The surface this binder covers combines an exposed β-strand with neighbouring helices that carry both hydrophobic and charged side chains. It belongs to a bacteriophage Mu GpT domain-containing protein from Pseudomonadota.

Target sequence: MIVNKGTLTALGTGFKTHFQSGLGMHEPMYRPFVTEVTSTTSKEEYGWLGKMPRMREWIGDRVLHGLAVHGYTIRNRKFELSVEVSRDDIEDDNLGVYSPMFQEMGESTAAHPNELVFGLIKGGLTTKCYDGQYYFDTDHPVIGSDGATGSQSNLQTGAGAPWYLMALNRAIKPVLFQKRRDYQFRALTDLDSERVFMTDTFVYGTDARLNVGFSLWQLAYASKGDLDATNFNAAYAAMMGRTGDHGRPLGIMPTHLVVPPSLREAAQEIVGVERLANGATNPNKGLVQVVVVPWLV

The starting minibinder, 75 residues long: RTFDKVRFGVSRFPEPDPDSDGLRLVLRASVDVSMPGEPDINLSAEVASPDGDVVIDFPFEIGGHHFRIRFRVHD

This is the structural model for those sequences.
């Protein structure tokens, strides 16, 4: 094949098709956990909060201010993934091997938001949120009904693998997914470029500018205790009983039990089975949806 | 002929920090490919406590082709 701008553009179009095929191959798991926000300027960092007047009344100005300051001042992360295509492979028409490469690039790109979101959740024991505490912590400050500063916990300490209980049925989700620039397929095909001259290769790939951050700690609970009915019901009661400042009931309803693969069976024993081992009807059956997340290992 | 398997990606995970009682972040990238009649290619690289602009680069040869897969992550 003759290597020129026209053929490189046609090849780039073909590679992009394989990338798009891989990108759409699997349903992403992260979407129920995130509120997507478009990051354009500092003036627009609070724009989406203004579109939720019921949430503003519900959680109060102190919490909204903390979230706006901490939840949106996160630094963009850059992500790039690329594959080099040799001039010799193009000239010799040895291109069949690149199809599965660009398809896998699409699949890997589609998986990247899952890595970001669930990586953030795993790091919630050491990542600060709007109140200056770690997202999962034992002593989140809350103003009590008597006006004195108290605390609430969304963490059960222990030695076990973390499991999570989350409320995913509200407009604000536990994770904010900030996009400055969405994933796009790129080609470097300029024959006059110094890189092409020096390496005799062409680069095709994808990049993005995006990041994740925590929103309201009240929407999630983490436990490092054993996953059993006792600890599950304690977590459930803790989330249901949450109040805002001055004793305001928040009405938070846990909807999802989020577990690593190693805890799948234990999760099903709590909320999935019709009958307990002793033959009694399971009072927790169907109370929440079990989500087994490969990225929580 | 073409690949039997092509898998590559990057992930982040916490691990115990050997220099403290805390955790440290590890960035791991990997490439796993196979082709009929060829030895498998299984490559990985980890960067503990990644700082700034991290480039992880995987050159390899299989089936008479030279490939290079690059991950670039900036925290």
């Amino acid at each position: 094949m003759i290597v020129n701008k026209g053929t490189l553009t046609a090849l780039g179009t073909g590679f992009k098709t394989h990338f798009q095929s891989g990108l759409g191959m699997h349903e992403p798991m992260y979407r129920p956990f995130v509120t997507e926000v478009t990051s354009t300027t500092s003036k627009e960092e609070y724009g989406w909060l203004g579109k939720m007047p019921r949430m503003r009344e519900w959680i109060g100005d102190r919490v909204l201010h903390g979230l706006a300051v901490h939840g949106y001042t996160i630094r963009n992360r850059k992500f790039e993934l690329s594959v080099e295509v040799s001039r010799d492979d193009i000239e010799d028409d040895n291109l069949g091997v690149y199809s599965p490469m660009f398809q896998e690039m699409g699949e890997s790109t589609a998986a990247h938001p899952n890595e970001l979101v669930f990586g953030l959740i795993k790091g919630g024991l050491t990542t600060k949120c709007y109140d200056g505490q770690y997202y999962f912590d034992t002593d989140h400050p809350v103003i009590g009904s008597d006006g004195a500063t108290g605390s609430q916990s969304n963490l059960q300490t222990g030695a076990g693998a973390p499991w999570y209980l989350m409320a995913l049925n509200r407009a604000i989700k536990p994770v904010l997914f900030q996009k400055r620039r969405d994933y796009q397929f790129r080609a470097l095909t300029d024959l006059d470029s110094e890189r092409v001259f020096m390496t005799d290769t062409f680069v095709y790939g994808t990049d993005a500018r995006l990041n994740v951050g925590f929103s309201l700690w009240q929407l999630a609970y983490a436990s490092k205790g054993d996953l059993d009915a006792t600890n599950f019901n304690a977590a459930y009661a803790a989330m249901m009983g949450r109040t805002g400042d001055h004793g305001r009931p928040l009405g938070i309803m846990p909807t999802h039990l989020v577990v690593p693969p190693s805890l799948r069976e234990a999760a099903q024993e709590i909320v999935g089975v019709e009958r307990l081992a002793n033959g009694a009807t399971n009072p927790n059956k169907g109370l929440v949806q079990v989500v087994v997340v490969p990225w929580l290992v | 002929r073409t690949f039997d398997k092509v898998r590559f990606g990057v992930s982040r995970f916490p691990e115990p920090d050997p220099d403290s009682d805390g955790l440290r972040l590890v960035l791991r990238a990997s490439v796993d490919v196979s082709m009929p009649g060829e030895p498998d290619i299984n490559l990985s690289a980890e960067v503990a406590s990644p700082d700034g602009d991290v480039v992880i680069d995987f050159p390899f040869e299989i089936g008479g082709h030279h490939f290079r897969i690059r991950f670039r992550v900036h925290d």

The binder's fifth strand pairs with the target strand from K78 to E84, while its first strand lies against the helices. All structures and outcomes here are computed, with no experiment behind them. Each variant is compared with the working design, meaning the best one so far.

Which is predicted to bind more tightly, the F71L variant or the starting design? The starting design. In the fifth strand, F71 rests against target L81. Leucine touches target F79 instead, and binder S11 loses contact with target E115. The smaller side chain may fill this hydrophobic space less well.

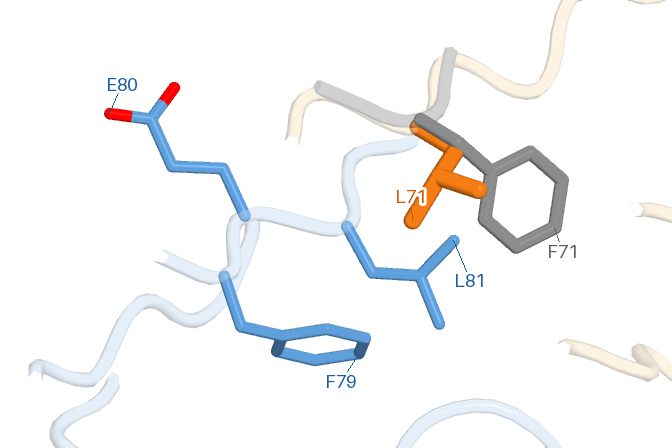
F71L, with the old side chain in gray, the new one in orange, and target F79, E80 and L81 in blue. The close-ups each come from a single predicted structure, whose polar contacts are dashed; the description keeps to bonds found in a majority of the models.

Are F13Y and F67W together predicted to strengthen or weaken binding? To weaken it greatly. Binder F13, in the first strand, only grazes target K122, whereas F67, in the fifth, nestles among target V97, Y98 and M101. The variant cannot be placed reliably on the target. Tryptophan may be too bulky here, though either substitution could be responsible.

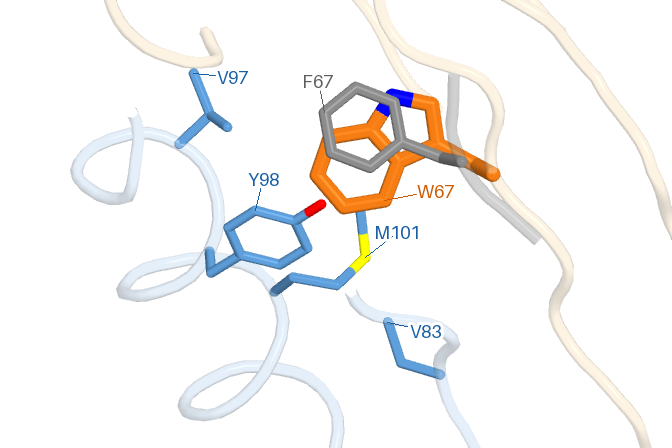
F67W beside target V83, V97, Y98 and M101.

Should I prioritize R68K with R70Q when choosing binders to make? Yes, predicted binding rises, and this becomes the working design. Both fifth-strand positions keep their backbone hydrogen bonds, to target E84 and S82 respectively, and lysine preserves the E84 salt bridge. Elsewhere, the first strand gains packing against target P100, S108 and H112, and binder R12 is no longer near the like charge of target R77, although some other contacts lapse. Neither substitution can take the credit alone.

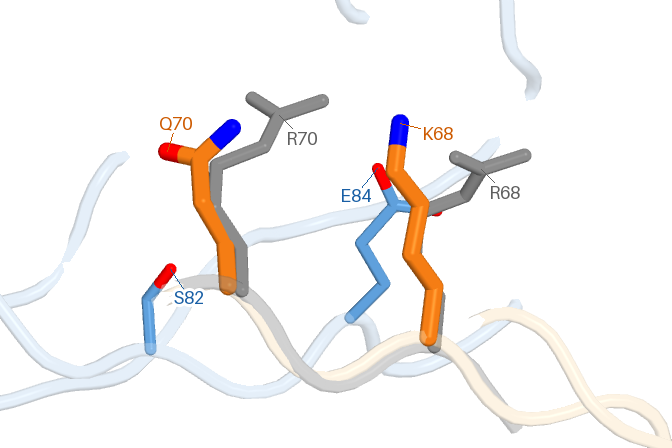
R68K and R70Q opposite target S82 and E84.

Between H65Y and the working design, which has the tighter modelled binding? The working design, by far. In the fifth strand, H65 hydrogen-bonds to target D89 and leans against N94 and V97. With tyrosine, no dependable bound structure emerges, perhaps because its longer side chain cannot reproduce that fit.

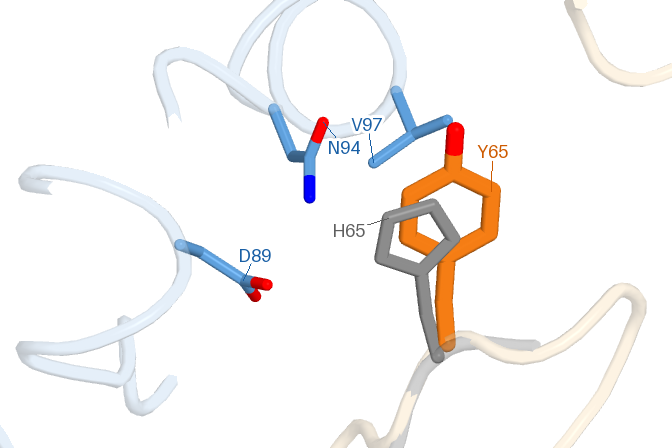
H65Y near target D89, N94 and V97.

Does R72N with H74W strengthen or weaken predicted binding? It weakens it sharply. Binder R72 and H74 pair through their backbones with target E80 and K78, and the histidine also hydrogen-bonds to E80. The variant's placement is uncertain, so disruption at this end of the strand is only a guess, with neither substitution singled out.

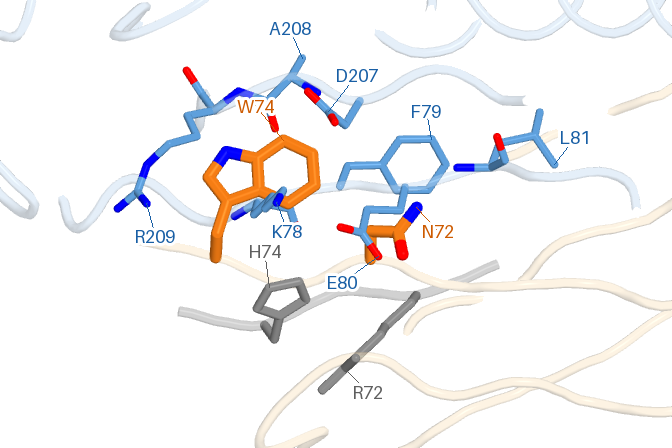
R72N and H74W laid onto the earlier design's pose, near target K78 to L81 and D207 to R209.

Does H65Q deserve priority? No, predicted binding falls steeply. Glutamine can form hydrogen bonds, yet like tyrosine it leaves the binder without a trustworthy position. Histidine's compact, polar ring may be what suits the space beside target D89, N94 and V97.

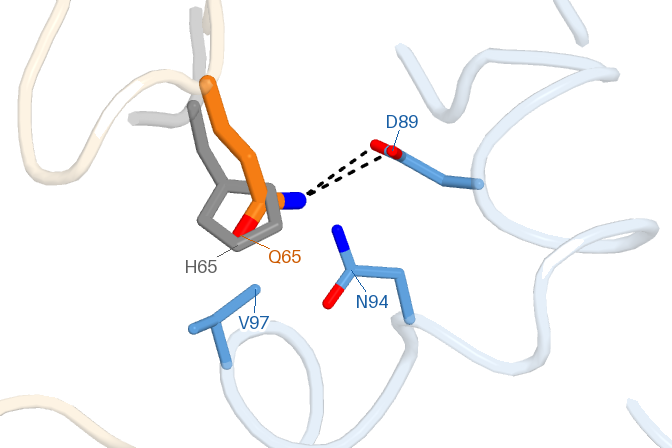
H65Q with target D89, N94 and V97.

Which is expected to hold the target more tightly, L25M with K68Q or the working design? The working design, by a wide margin. Second-strand L25 only brushes target R77, and methionine makes no consistent contact. Glutamine at 68 keeps the backbone pairing but gives up the salt bridge to target E84, while binder R12 again lies near target R77. The lost charge is a plausible cause, though it is not tested alone.

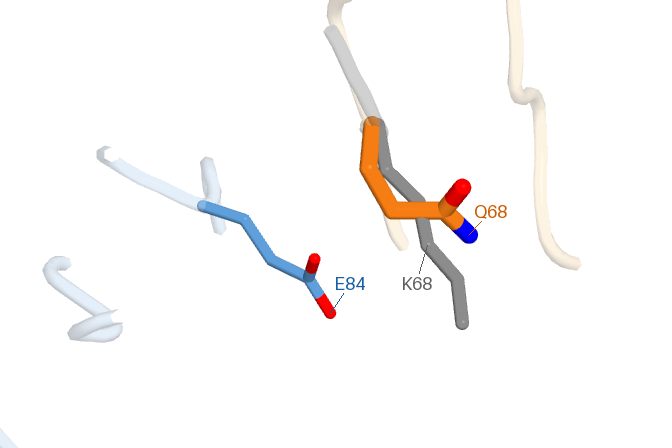
K68Q opposite target E84.

Is H74N predicted to strengthen or weaken binding? To weaken it substantially. Asparagine still pairs with target K78 and adds a hydrogen bond to its backbone, but histidine's bond to target E80 disappears. Binder R12 also trades contacts with target L116 and L210 for proximity to R77, so the cost may be spread across the interface.

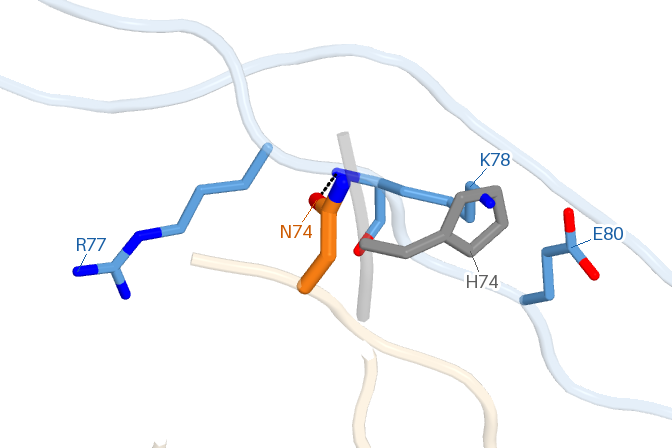
H74N beside target R77, K78 and E80.

Should F71A be high on the list to make? No, computed binding drops a long way. In the working design F71 lies against target F79 and L81, while alanine scarcely reaches the strand. Together with the milder loss for leucine, this suggests that the position needs a large hydrophobic side chain.

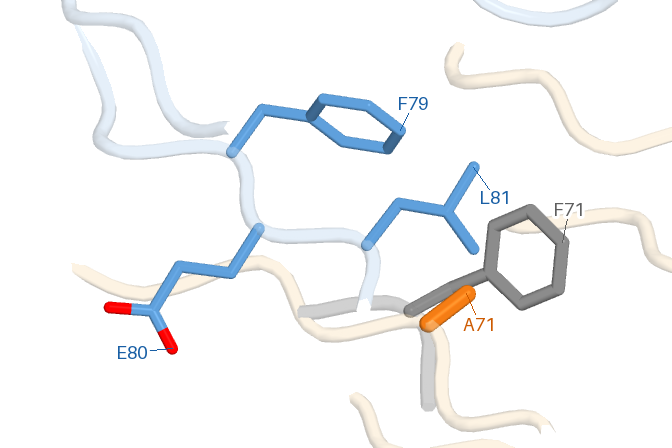
F71A facing target F79, E80 and L81.

Compare P14D plus Q70R with the working design: which is predicted to bind more tightly? The variant, which becomes the new working design. First-strand P14 hardly meets target T127, whereas aspartate forms a salt bridge with target R77. Position 70 returns to arginine with the same backbone bond to target S82. The new charge pair is an appealing explanation, but the substitutions come together.

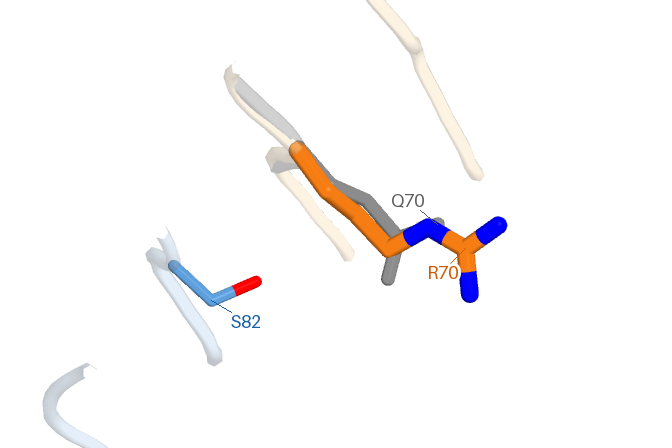
Q70R opposite target S82.

Does K68R strengthen or weaken modelled binding? It weakens it. Arginine retains lysine's backbone bond, packing and salt bridge with target E84, although neighbouring binder I69 loses its contact with target V83. The contacts at 68 itself do not explain the difference.

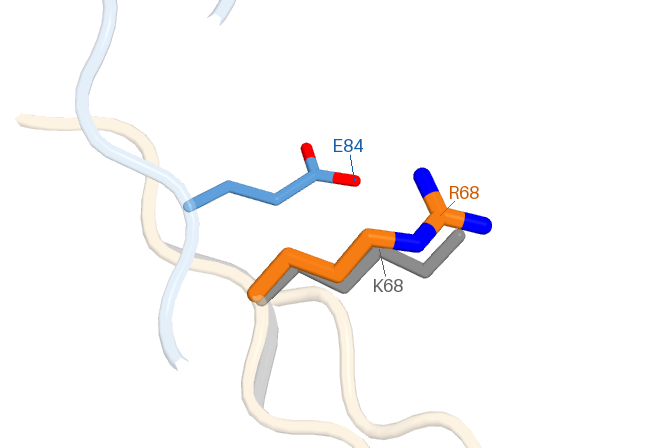
K68R beside target E84.

Is R12H worth prioritizing? Yes, predicted binding improves, and the substitution joins the working design. First-strand R12 lies against target H112 and L116 and hydrogen-bonds to the backbone of target L210. Histidine gives up that bond, keeps the L116 contact and hydrogen-bonds to H112. A shorter, mostly neutral side chain may also be more comfortable near positively charged target R77.

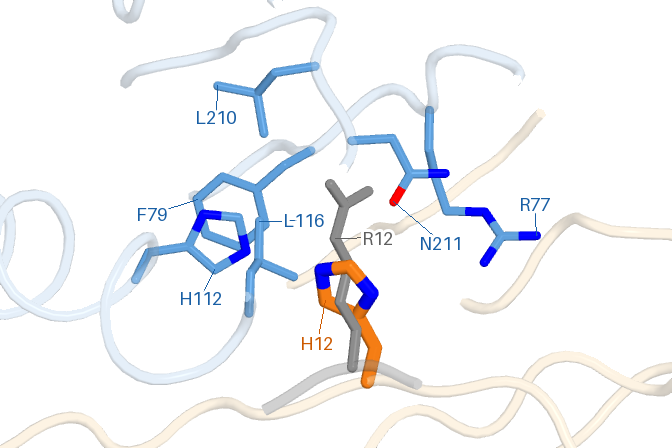
R12H among target R77, F79, H112, L116 and L210.

Which has the higher predicted affinity, F8R with R72K or the working design? The working design, by a large margin. First-strand F8 sits against target L81, E104 and M105. Arginine gains a hydrogen bond to the backbone of target M101 but loses L81, while lysine at 72 preserves the contacts with target E80. A charge in a largely hydrophobic patch is the likelier problem, though the pair leaves that unproven.

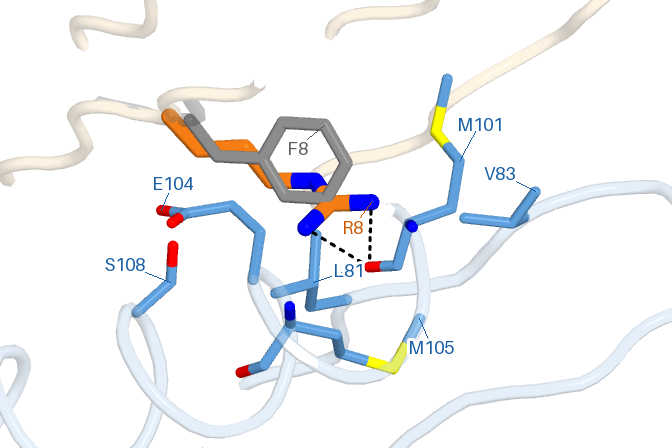
F8R among target L81, M101, E104 and M105.

Are T2D and R72H together expected to strengthen or weaken binding? Neither, and the working design stays. Binder T2, in a loop, hydrogen-bonds to the backbone of target G96, whereas aspartate finds no lasting partner. Histidine at 72 keeps the strand pairing and gains a hydrogen bond to target E80 as binder H74 loses its own. These changes may be minor or may cancel.

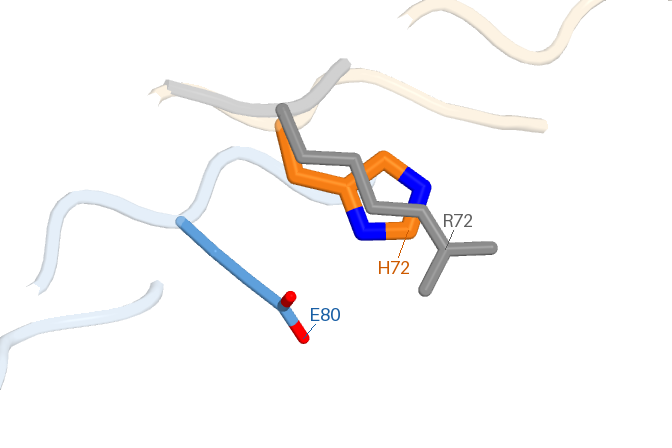
R72H opposite target E80.

Should I favor T2S with K68R? There is no particular reason to, since predicted binding is about the same, and neither is carried forward. Serine loses threonine's bond to target G96, and arginine maintains the contacts with target E84. This time binder I69 does not lose target V83, so the earlier cost of K68R may depend on context.

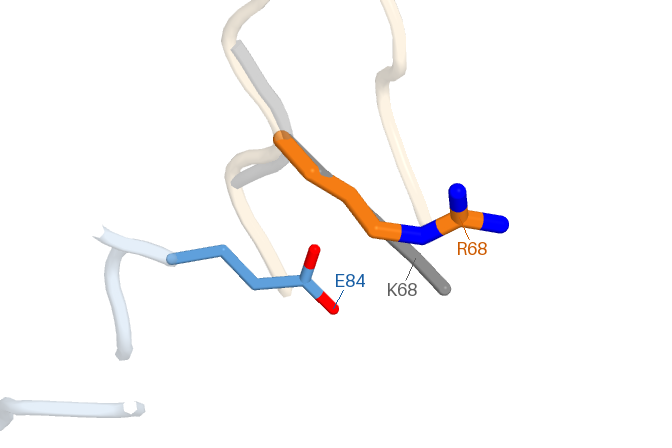
K68R next to target E84.

Which binds more tightly in the predictions, D75K or the working design? They look equivalent, so aspartate stays. At the binder's tip, D75 forms a salt bridge with target R77, while lysine only skims target K78. That terminal charge pair seems dispensable, possibly because binder D14 also engages R77.

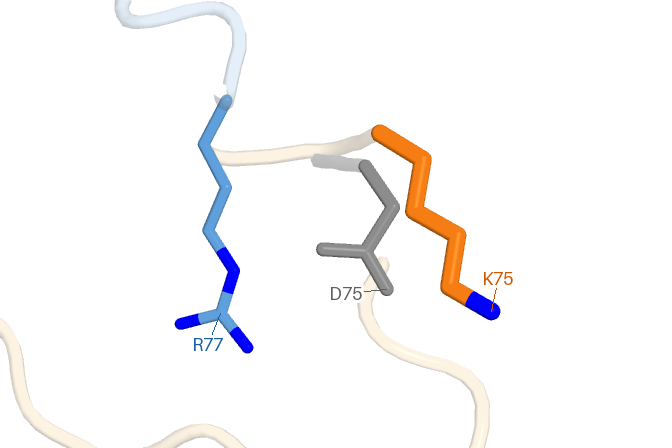
D75K near target R77.

Is R70A predicted to strengthen or weaken binding? Neither, and the working design keeps arginine. Alanine makes the same backbone hydrogen bond to target S82, which suggests that this position contributes mainly through its main chain.

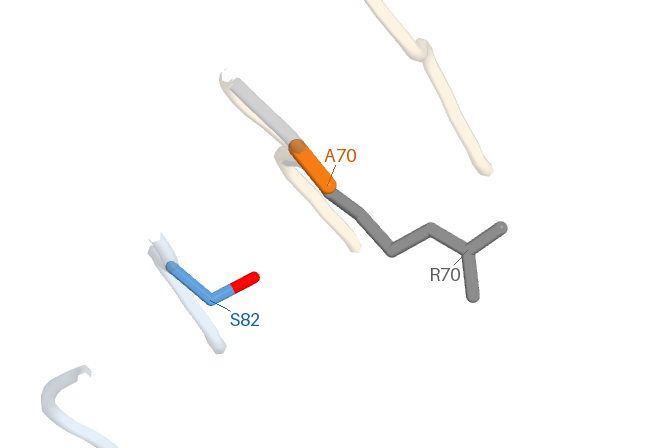
R70A opposite target S82.

The best design overall carries R12H, P14D and R68K. Its interface is modelled with confidence, and its predicted binding is far better than that of the start.

Its sequence: RTFDKVRFGVSHFDEPDPDSDGLRLVLRASVDVSMPGEPDINLSAEVASPDGDVVIDFPFEIGGHHFKIRFRVHD

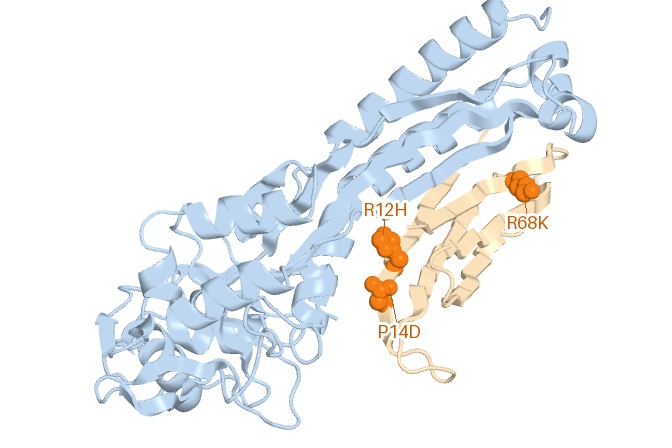
The whole final complex, with the target in pale blue, the binder in pale orange, and binder H12, D14 and K68 as orange spheres.

For this target, the predictions favor a binder strand that pairs with the target's through positions 68, 70, 72 and 74, supported by hydrophobic packing. Phenylalanine is preferred at binder position 71, and probably at 8 and 67, where the evidence comes from paired substitutions. Histidine is favored at 12, 65 and 74, facing target H112, D89 and E80. The best design also matches charges, with K68 against target E84 and D14 against target R77, while side chains at 2, 70 and 75 appear more forgiving. The predictions argue against shrinking F71 or replacing H65 or H74 and, less directly, against putting a charge at 8, enlarging F67 or removing the positive charge at 68.